The target is a sugar-binding domain-containing protein from Gemmiger.

Target sequence, possibly a single domain: MKRTDFSVDWLFAACAPDTELLPWNAQFTPVDLPHDWQIRHADDLYRDGTLFYRKYFFVTDVPGTRRMLWFGGAYMDTTVFVNGTEVGQWKYGYTSFWFDITDALHEGQNEVLVRCNLRHPNSRWYSGAGLYRNVELWEAPTST

Starting nanobody, numbered sequentially along the chain: EVQLVESGGGLVQAGGSLRLSCVASGITDPLFFMAWYRQPPGNERDWVATIMPSSEYYADSVKGRFTVSRDNAKNTLYLQMNSLEPEDTATYYCWDLQRHIWGQGTLVTVSS

Folding the sequences together gives this model.
């Protein structure tokens, strides 16, 4: 199992709460992970929103290699898309998780898009927003 | 707003070299996330190369012959193309991955 850091060269956009589809005019800015959207004045600490993280990445030998994306943590209601195909959802904000992305990949340039739905009922305490921990790409030969 | 204009295309013989430029106007931030694509006559656009802050990637068909680079002081993306082959004949486009903006294209013709 080869593990590669996958935490740099992301793009980030914050959208209105309950956004399901990435708006065509979303304004992305460069970020590296870990990233925390809630790092402003106390008045901003409890903002609701839909967070989008995008990363372009590159793979070879798609038929011969299984690939997984491992997330150290995301807050919250996280959905992951690879090349437009939903590969998984993770609703919890406090544990690591991973998804097998093998069947969604093609040779060369690929795209991962992560949607985090951020809601703060009753101004509860919170320790991060979005992809607040590292991400890794895991690779192994296709044989089981 | 932001506009991308490619230049440097032309007619070249097989084995030759060209350097393409893509100049951005109307930007306030550097060109950190950029790519080159090409569209051969009668075909779809194919990915050629991508440059990001930490890395560069190339399609297998151009690896070792093409080099992507940028000059942030000039807001310019480059594609150095060496050892050109007739199969490299295409219209070349730059694409801003951050802003989702395409350039207008520059034609490269490689004769045998």
């Amino acid at each position: 199992m080869k593990r590669t850091d996958f935490s740099v060269d992301w793009l980030f956009a914050a959208c209105a709460p309950d956004t399901e589809l990435l708006p065509w005019n979303a304004q992305f800015t460069p970020v590296d992970l870990p990233h925390d959207w809630q790092i402003r004045h106390a008045d901003d600490l409890y903002r609701d929103g839909t967070l989008f993280y995008r990363k372009y990445f590159f793979v070879t030998d798609v038929p011969g290699t299984r690939r997984m994306l491992w997330f150290g943590g995301a807050y919250m209601d996280t959905t992951v898309f690879v090349n437009g195909t939903e590969v998984g959802q993770w609703k919890y904000g406090y544990t690591s998780f991973w998804f097998d992305i093998t069947d969604a990949l093609h040779e060369g340039q690929n795209e991962v898009l992560v949607r985090c739905n951020l809601r703060h009922p009753n101004s509860r305490w919170y320790s991060g927003a979005g992809l607040y921990r590292n991400v890794e790409l895991w690779e192994a030969p296709t044989s089981t | 707003e932001v506009q991308l204009v490619e230049s440097g295309g032309g007619l070249v013989q097989a084995g030759g070299s060209l350097r393409l430029s893509c100049v951005a106007s109307g930007i306030t931030d550097p060109l950190f996330f950029m790519a080159w694509y090409r569209q051969p006559p009668g075909n779809e656009r194919d990915w050629v190369a991508t440059i990001m802050p930490s890395s560069e990637y190339y399609a297998d068909s151009v690896k070792g012959r093409f080099t992507v680079s940028r000059d942030n002081a000039k807001n310019t993306l480059y594609l150095q193309m060496n050892s050109l082959e007739p199969e490299d004949t295409a219209t070349y486009y730059c694409w801003d991955l951050q802003r989702h903006i395409w350039g207008q294209g520059t034609l490269v013709t490689v004769s045998s």

All structures and binding outcomes here are computed predictions, not laboratory measurements.

## Step 1: position 52

In a word, the predicted effect of p.Met52Ile is neutral. In the binder's CDR2, branched isoleucine rests against the target's Asp9 just as flexible methionine does, so either hydrophobic shape seems to serve. The starting design remains the incumbent, the best design so far.

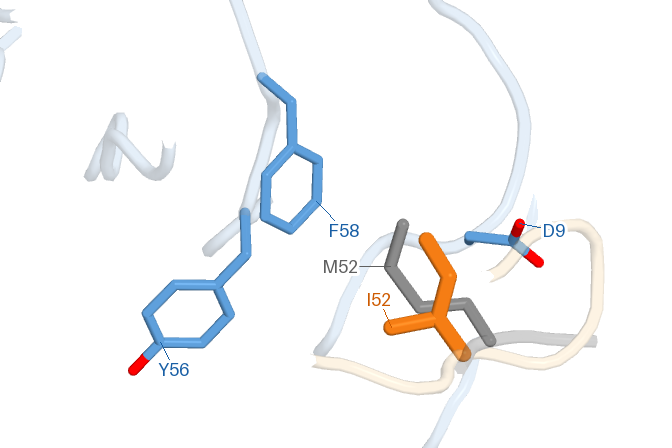
The p.Met52Ile replacement near Asp9, Tyr56 and Phe58, with the old side chain gray, the new one orange and target residues blue. Dashes in these pictures mark polar contacts in a single prediction; a bond that most other predictions lack is treated as absent in the text.

## Step 2: position 100

The CDR3 replacement p.His100Gln improves predicted binding. Histidine hydrogen-bonds to the target's Arg54 and Tyr56, while glutamine keeps only the bond to Tyr56. A flexible amide may fit more easily than a ring, though the contacts alone do not explain the gain. Gln100 is carried forward.

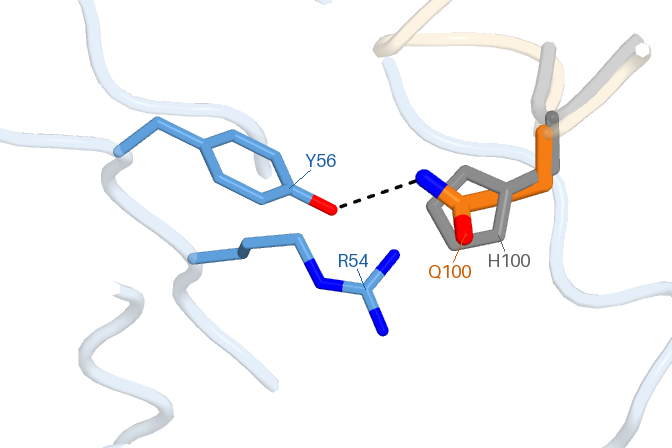
The p.His100Gln replacement with target Arg54 and Tyr56.

## Step 3: position 32

With p.Phe32Leu, predicted affinity goes up. This CDR1 residue only grazes the target's Pro30, whether as phenylalanine or as the smaller leucine, so the contacts offer no explanation. The variant becomes the incumbent.

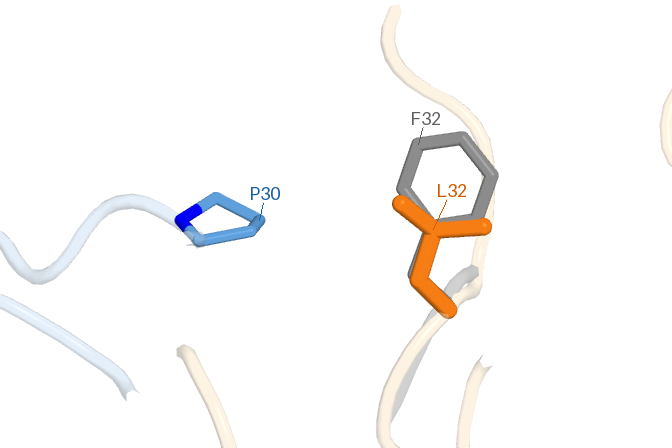
The p.Phe32Leu replacement with target Pro30.

## Step 4: positions 57 and 98

The variant assessed here combines p.Tyr57Phe and p.Gln98Leu, and its predicted binding is weaker than the incumbent's. Position 57 in CDR2 still lies against the target's Phe58. In CDR3, leucine keeps glutamine's packing on the target's Leu11 and Phe28, but loses Pro30 and cannot hydrogen-bond to the Phe28 backbone. Those losses are a plausible cause, although neither replacement is isolated. Both are dropped.

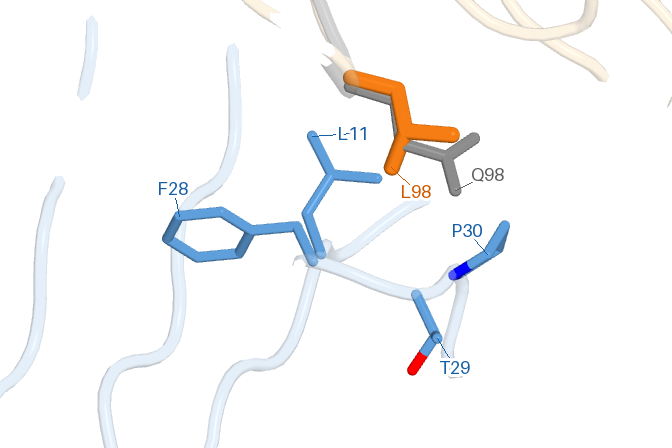
The p.Gln98Leu replacement with target Leu11, Phe28, Thr29 and Pro30.

## Step 5: positions 52 and 100

When introduced together, p.Met52Ile and p.Gln100Asn improve modelled binding. Ile52 stays against the target's Asp9. The shorter Asn100 gives up the hydrogen bond to the target's Tyr56 and merely brushes Trp24, while the binder's Thr50 gains packing on Phe58.

Ile52 was neutral in an earlier background, which hints at a role for Asn100 without establishing it. Both enter the incumbent.

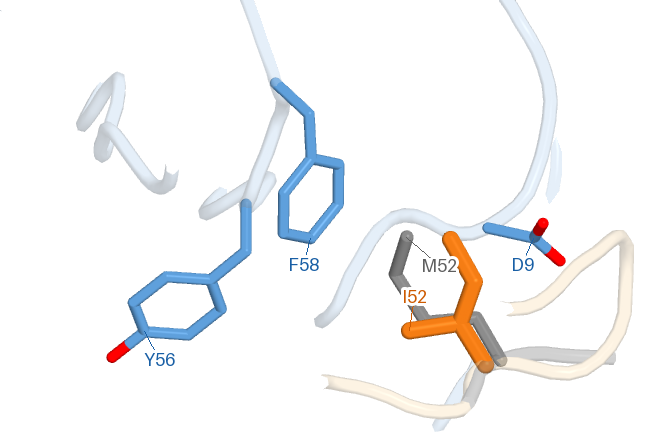
The p.Met52Ile replacement with target Asp9, Tyr56 and Phe58.

## Step 6: positions 33 and 98

Carrying p.Phe33Tyr and p.Gln98Arg, the modelled complex appears far less stable than the incumbent's. In CDR1, tyrosine keeps phenylalanine's contacts with the target's Asp9, Leu11 and Pro30. Arg98 retains the hydrogen bond to the target's Phe28 backbone but loses Pro30. Elsewhere, the binder's Pro53 stops packing on Asp9, and Ser54 loses its backbone hydrogen bond to that residue.

The added bulk or polarity may shift the binder, with either replacement possibly responsible. Neither is kept.

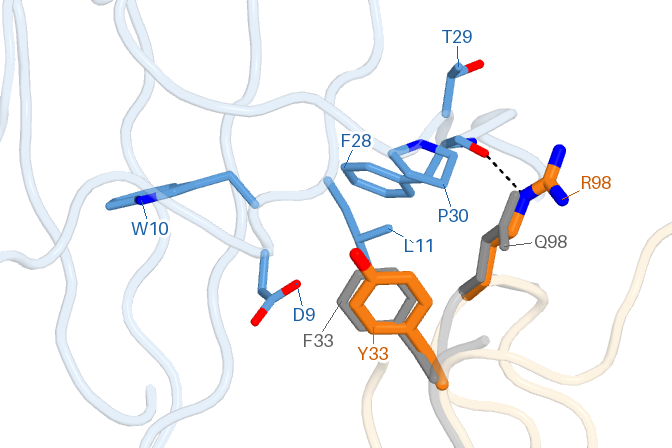
The p.Gln98Arg and p.Phe33Tyr replacements with target Asp9, Leu11, Phe28 and Pro30.

## Step 7: positions 33 and 50

For p.Phe33Ser with p.Thr50Asn, the short verdict on predicted binding is much worse. No reliable binding arrangement emerges, so the new contacts are unknown. Serine removes the ring that covers the target's Asp9, Leu11 and Pro30, while asparagine replaces a CDR2 threonine that touches Phe58 and hydrogen-bonds to Gln109. Either could matter, and the incumbent stands.

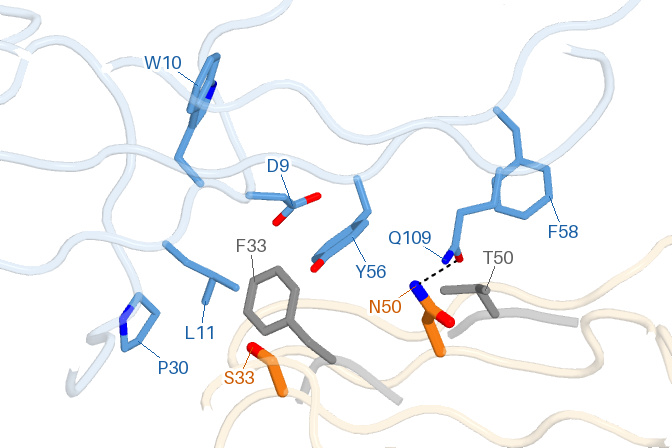
The p.Phe33Ser and p.Thr50Asn replacements with target Asp9, Leu11, Pro30, Phe58 and Gln109.

## Step 8: position 53

The CDR2 replacement p.Pro53Leu has little effect on predicted binding. Proline packs against the target's Asp9, whereas leucine scarcely reaches it, and the binder's Ser54 loses its hydrogen bonding there. New packing between the binder's Ile52 and the target's Phe58 may compensate. The incumbent keeps Pro53.

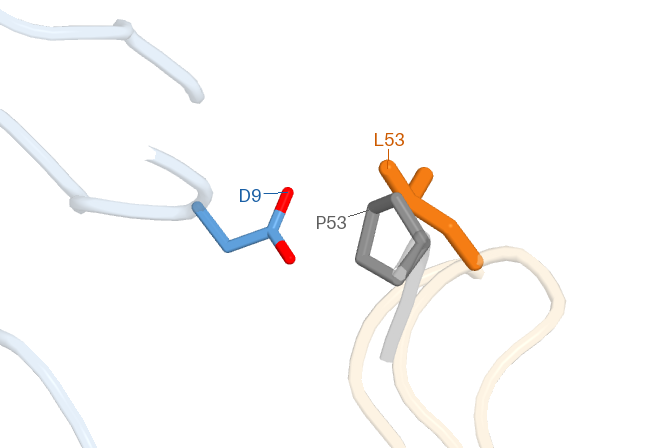
The p.Pro53Leu replacement with target Asp9.

## Step 9: positions 53 and 55

With p.Pro53Lys and p.Ser55Lys, computed affinity rises. Lys53 preserves proline's packing on the target's Asp9 and adds a salt bridge. Lys55 also pairs with Asp9, where serine had no lasting contact. As in step 8, the binder's Ser54 loses its hydrogen bonding and Ile52 reaches the target's Phe58.

That comparison suggests the benefit comes from positive charge beside an acidic loop, though it does not separate the lysines. Both are carried forward.

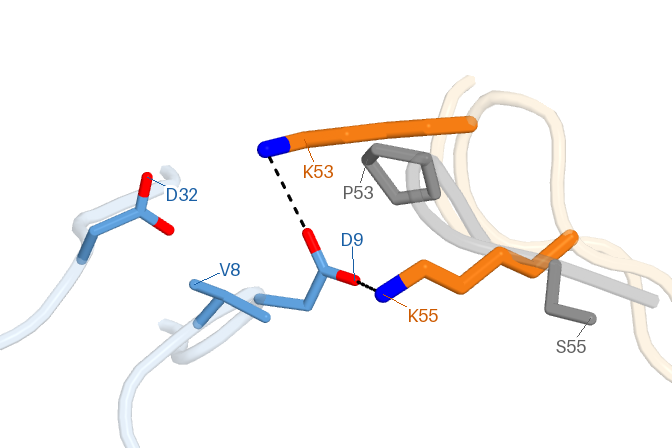
The p.Pro53Lys and p.Ser55Lys replacements with target Val8, Asp9 and Asp32.

## Step 10: position 97

Next comes the p.Leu97Met variant, whose predicted binding is on par with the incumbent's. Both CDR3 side chains lie against the target's Tyr56, and flexible methionine apparently covers this aromatic residue as well as leucine does. Leu97 stays.

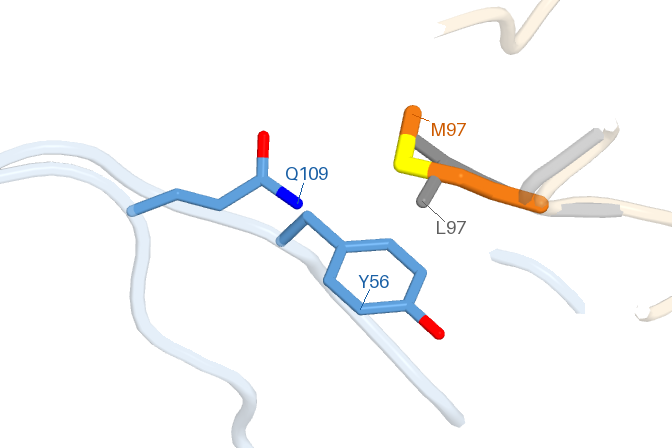
The p.Leu97Met replacement with target Tyr56 and Gln109.

## Step 11: positions 33 and 50

Introduced into this binder, p.Phe33Ile and p.Thr50His severely impair predicted binding. The variant cannot be placed on the target with confidence. Isoleucine is hydrophobic but lacks the flat ring that spans the target's Asp9, Leu11 and Pro30, and histidine may crowd the space threonine occupies by Phe58 and Gln109. Their effects cannot be separated, and both are discarded.

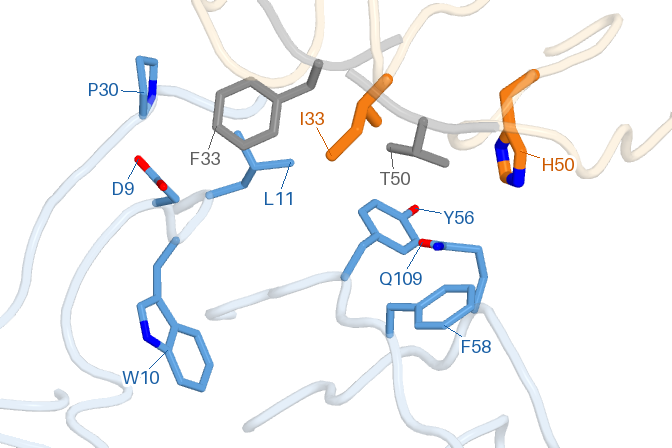
The p.Phe33Ile and p.Thr50His replacements with target Asp9, Leu11, Pro30, Phe58 and Gln109.

## Step 12: position 97

With p.Leu97Ile, the computed complex appears less stable than the incumbent's. Contact with the target's Tyr56 persists, so no lost partner explains the decline. Unlike leucine and methionine, isoleucine branches right beside the backbone, which may fit this spot poorly. Leu97 is retained.

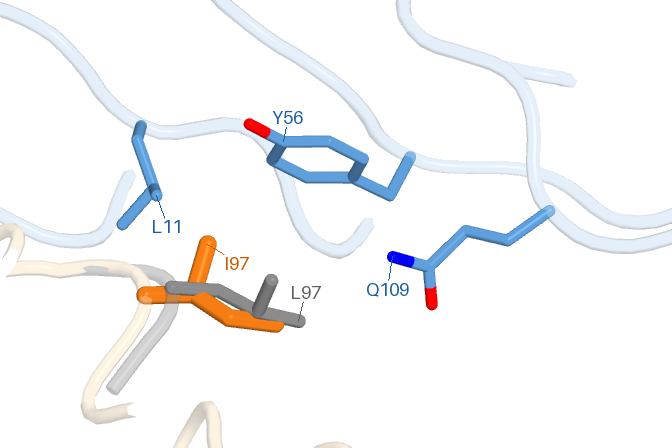
The p.Leu97Ile replacement with target Leu11, Tyr56 and Gln109.

## Step 13: position 50

Summed up briefly, the prediction for p.Thr50Leu is far worse. Leucine loses threonine's hydrogen bond to the target's Gln109 and its packing on Phe58, making only glancing contact with Tyr56 and Gln109. The binder's Ile52 also leaves Phe58.

New hydrogen bonds from the binder's Gln98 and Asn100 to the target backbone, at Phe28 and Trp24 respectively, do not make up for this. The site seems to need a small polar residue, and Thr50 stays.

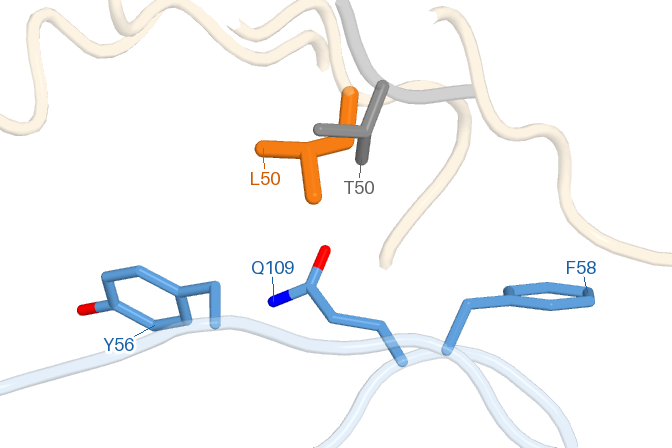
The p.Thr50Leu replacement with target Tyr56, Phe58 and Gln109.

## Step 14: positions 33 and 98

Together, p.Phe33Leu and p.Gln98Trp greatly weaken predicted binding, leaving no trustworthy pose to inspect. The original residues share the target's Leu11 and Pro30. Shrinking one while enlarging the other may spoil that fit, and tryptophan may be unable to reproduce glutamine's bond to the Phe28 backbone. Neither replacement is isolated, and neither is kept.

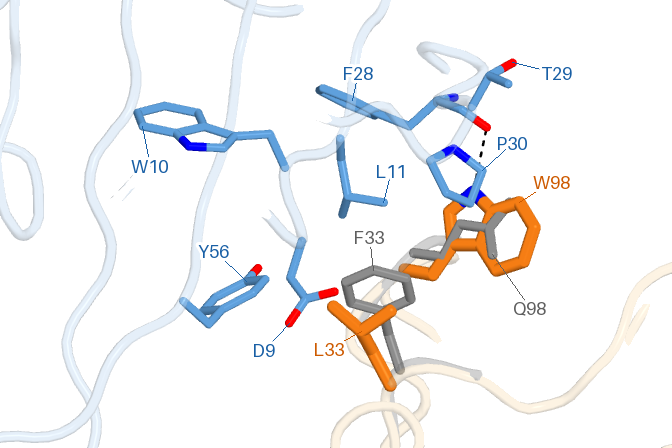
The p.Gln98Trp and p.Phe33Leu replacements with target Asp9, Leu11, Phe28 and Pro30.

## Step 15: position 50

With p.Thr50Asn alone, predicted affinity goes down. Asparagine preserves the hydrogen bond to the target's Gln109 but loses the packing on Phe58, so polarity by itself seems insufficient. The drop is milder than in step 7, suggesting that Ser33 added to the damage there, although the background has since changed. The incumbent stands.

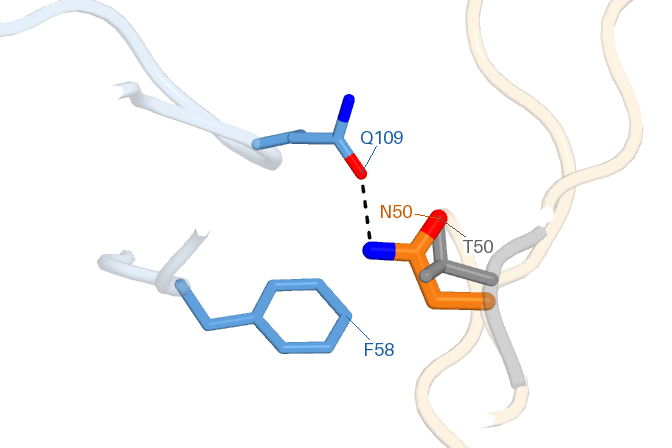
The p.Thr50Asn replacement with target Phe58 and Gln109.

## Step 16: positions 55 and 97

This variant pairs p.Lys55Thr with p.Leu97Met, and its modelled binding roughly matches the incumbent's. Thr55 loses the salt bridge to the target's Asp9 and finds no steady partner, while Met97 keeps the contact with Tyr56. Since Met97 alone was neutral, Lys55 looks dispensable while Lys53 is present. The incumbent is unchanged.

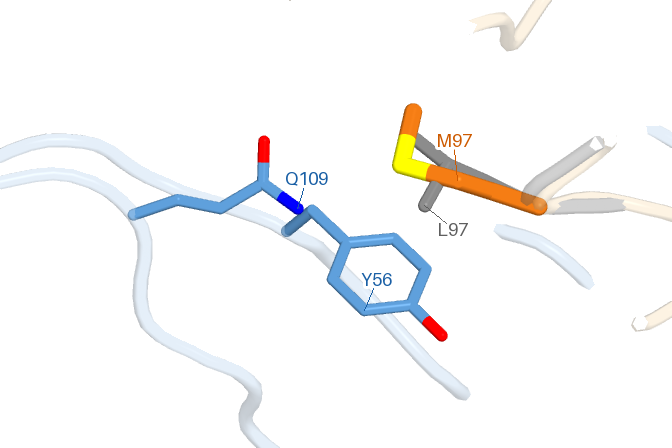
The p.Leu97Met replacement with target Tyr56 and Gln109.

## Step 17: positions 53 and 55

When introduced as a pair, p.Lys53Arg and p.Lys55Arg leave predicted binding about the same. The arginines preserve the salt bridges to the target's Asp9, and Arg53 also reaches Asp32 without evident benefit. Positive charge seems to matter more than which side chain supplies it. The lysines stay.

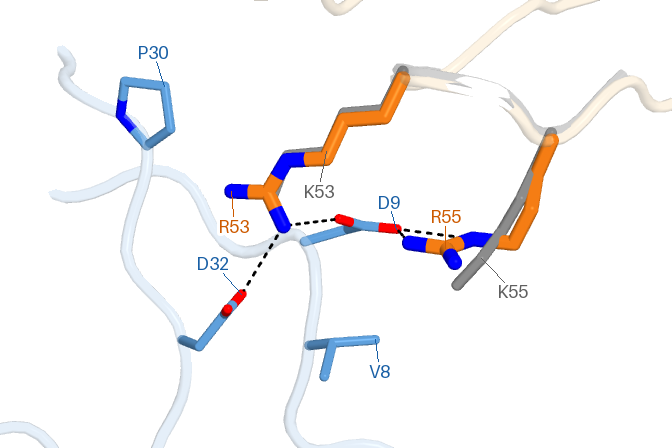
The p.Lys53Arg and p.Lys55Arg replacements with target Val8, Asp9, Pro30 and Asp32.

## Step 18: positions 50 and 57

Carrying p.Thr50Ser and p.Tyr57Phe, the predicted complex appears about as stable as the incumbent's. Serine, like threonine, touches the target's Phe58 and hydrogen-bonds to Gln109. Phe57 also stays against Phe58, so the tyrosine hydroxyl looks unnecessary, which points toward Leu98 as the likelier problem in step 4. Neither replacement is adopted.

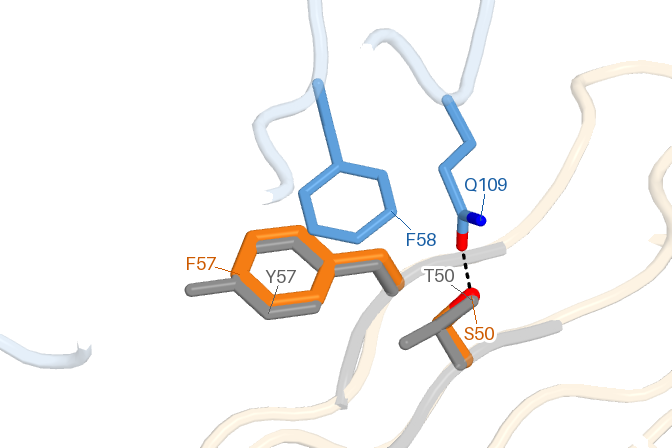
The p.Thr50Ser and p.Tyr57Phe replacements with target Phe58 and Gln109.

## The resulting design

The best design is the incumbent from step 9, carrying p.Phe32Leu, p.Met52Ile, p.Pro53Lys, p.Ser55Lys and p.His100Asn. It is predicted to bind far better than the starting nanobody, with a confidently modelled interface.

Final sequence: EVQLVESGGGLVQAGGSLRLSCVASGITDPLLFMAWYRQPPGNERDWVATIIKSKEYYADSVKGRFTVSRDNAKNTLYLQMNSLEPEDTATYYCWDLQRNIWGQGTLVTVSS

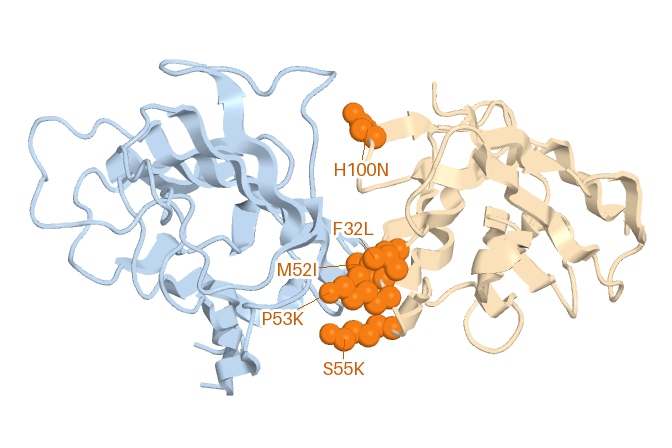
The whole final complex, with the target pale blue, the binder pale orange and side chains that differ from the start as orange spheres.

## What this target wants

Around the target's Phe58 and Gln109, the predictions favor a small hydroxyl-bearing residue at binder position 50, with Ile52 and an aromatic ring at 57 alongside. Leucine and asparagine at 50 are best avoided. The framework residues Tyr37 and Trp47 also hydrogen-bond to Gln109, though neither was varied.

Over the target's Leu11 and Pro30, the predictions favor keeping the binder's Phe33 and Gln98, with the glutamine also bonding to the Phe28 backbone. Every variant altering either fared worse, but always with a second replacement present.

Beside the target's Asp9, they favor positive charge, with lysine or arginine at binder position 53 and an apparently optional charge at 55. Against the target's Tyr56, where the binder's Trp95 also packs, they favor leucine or methionine at 97 over isoleucine. At the margins, they favor leucine over phenylalanine at 32 and an amide over histidine at 100, for reasons the contacts leave open.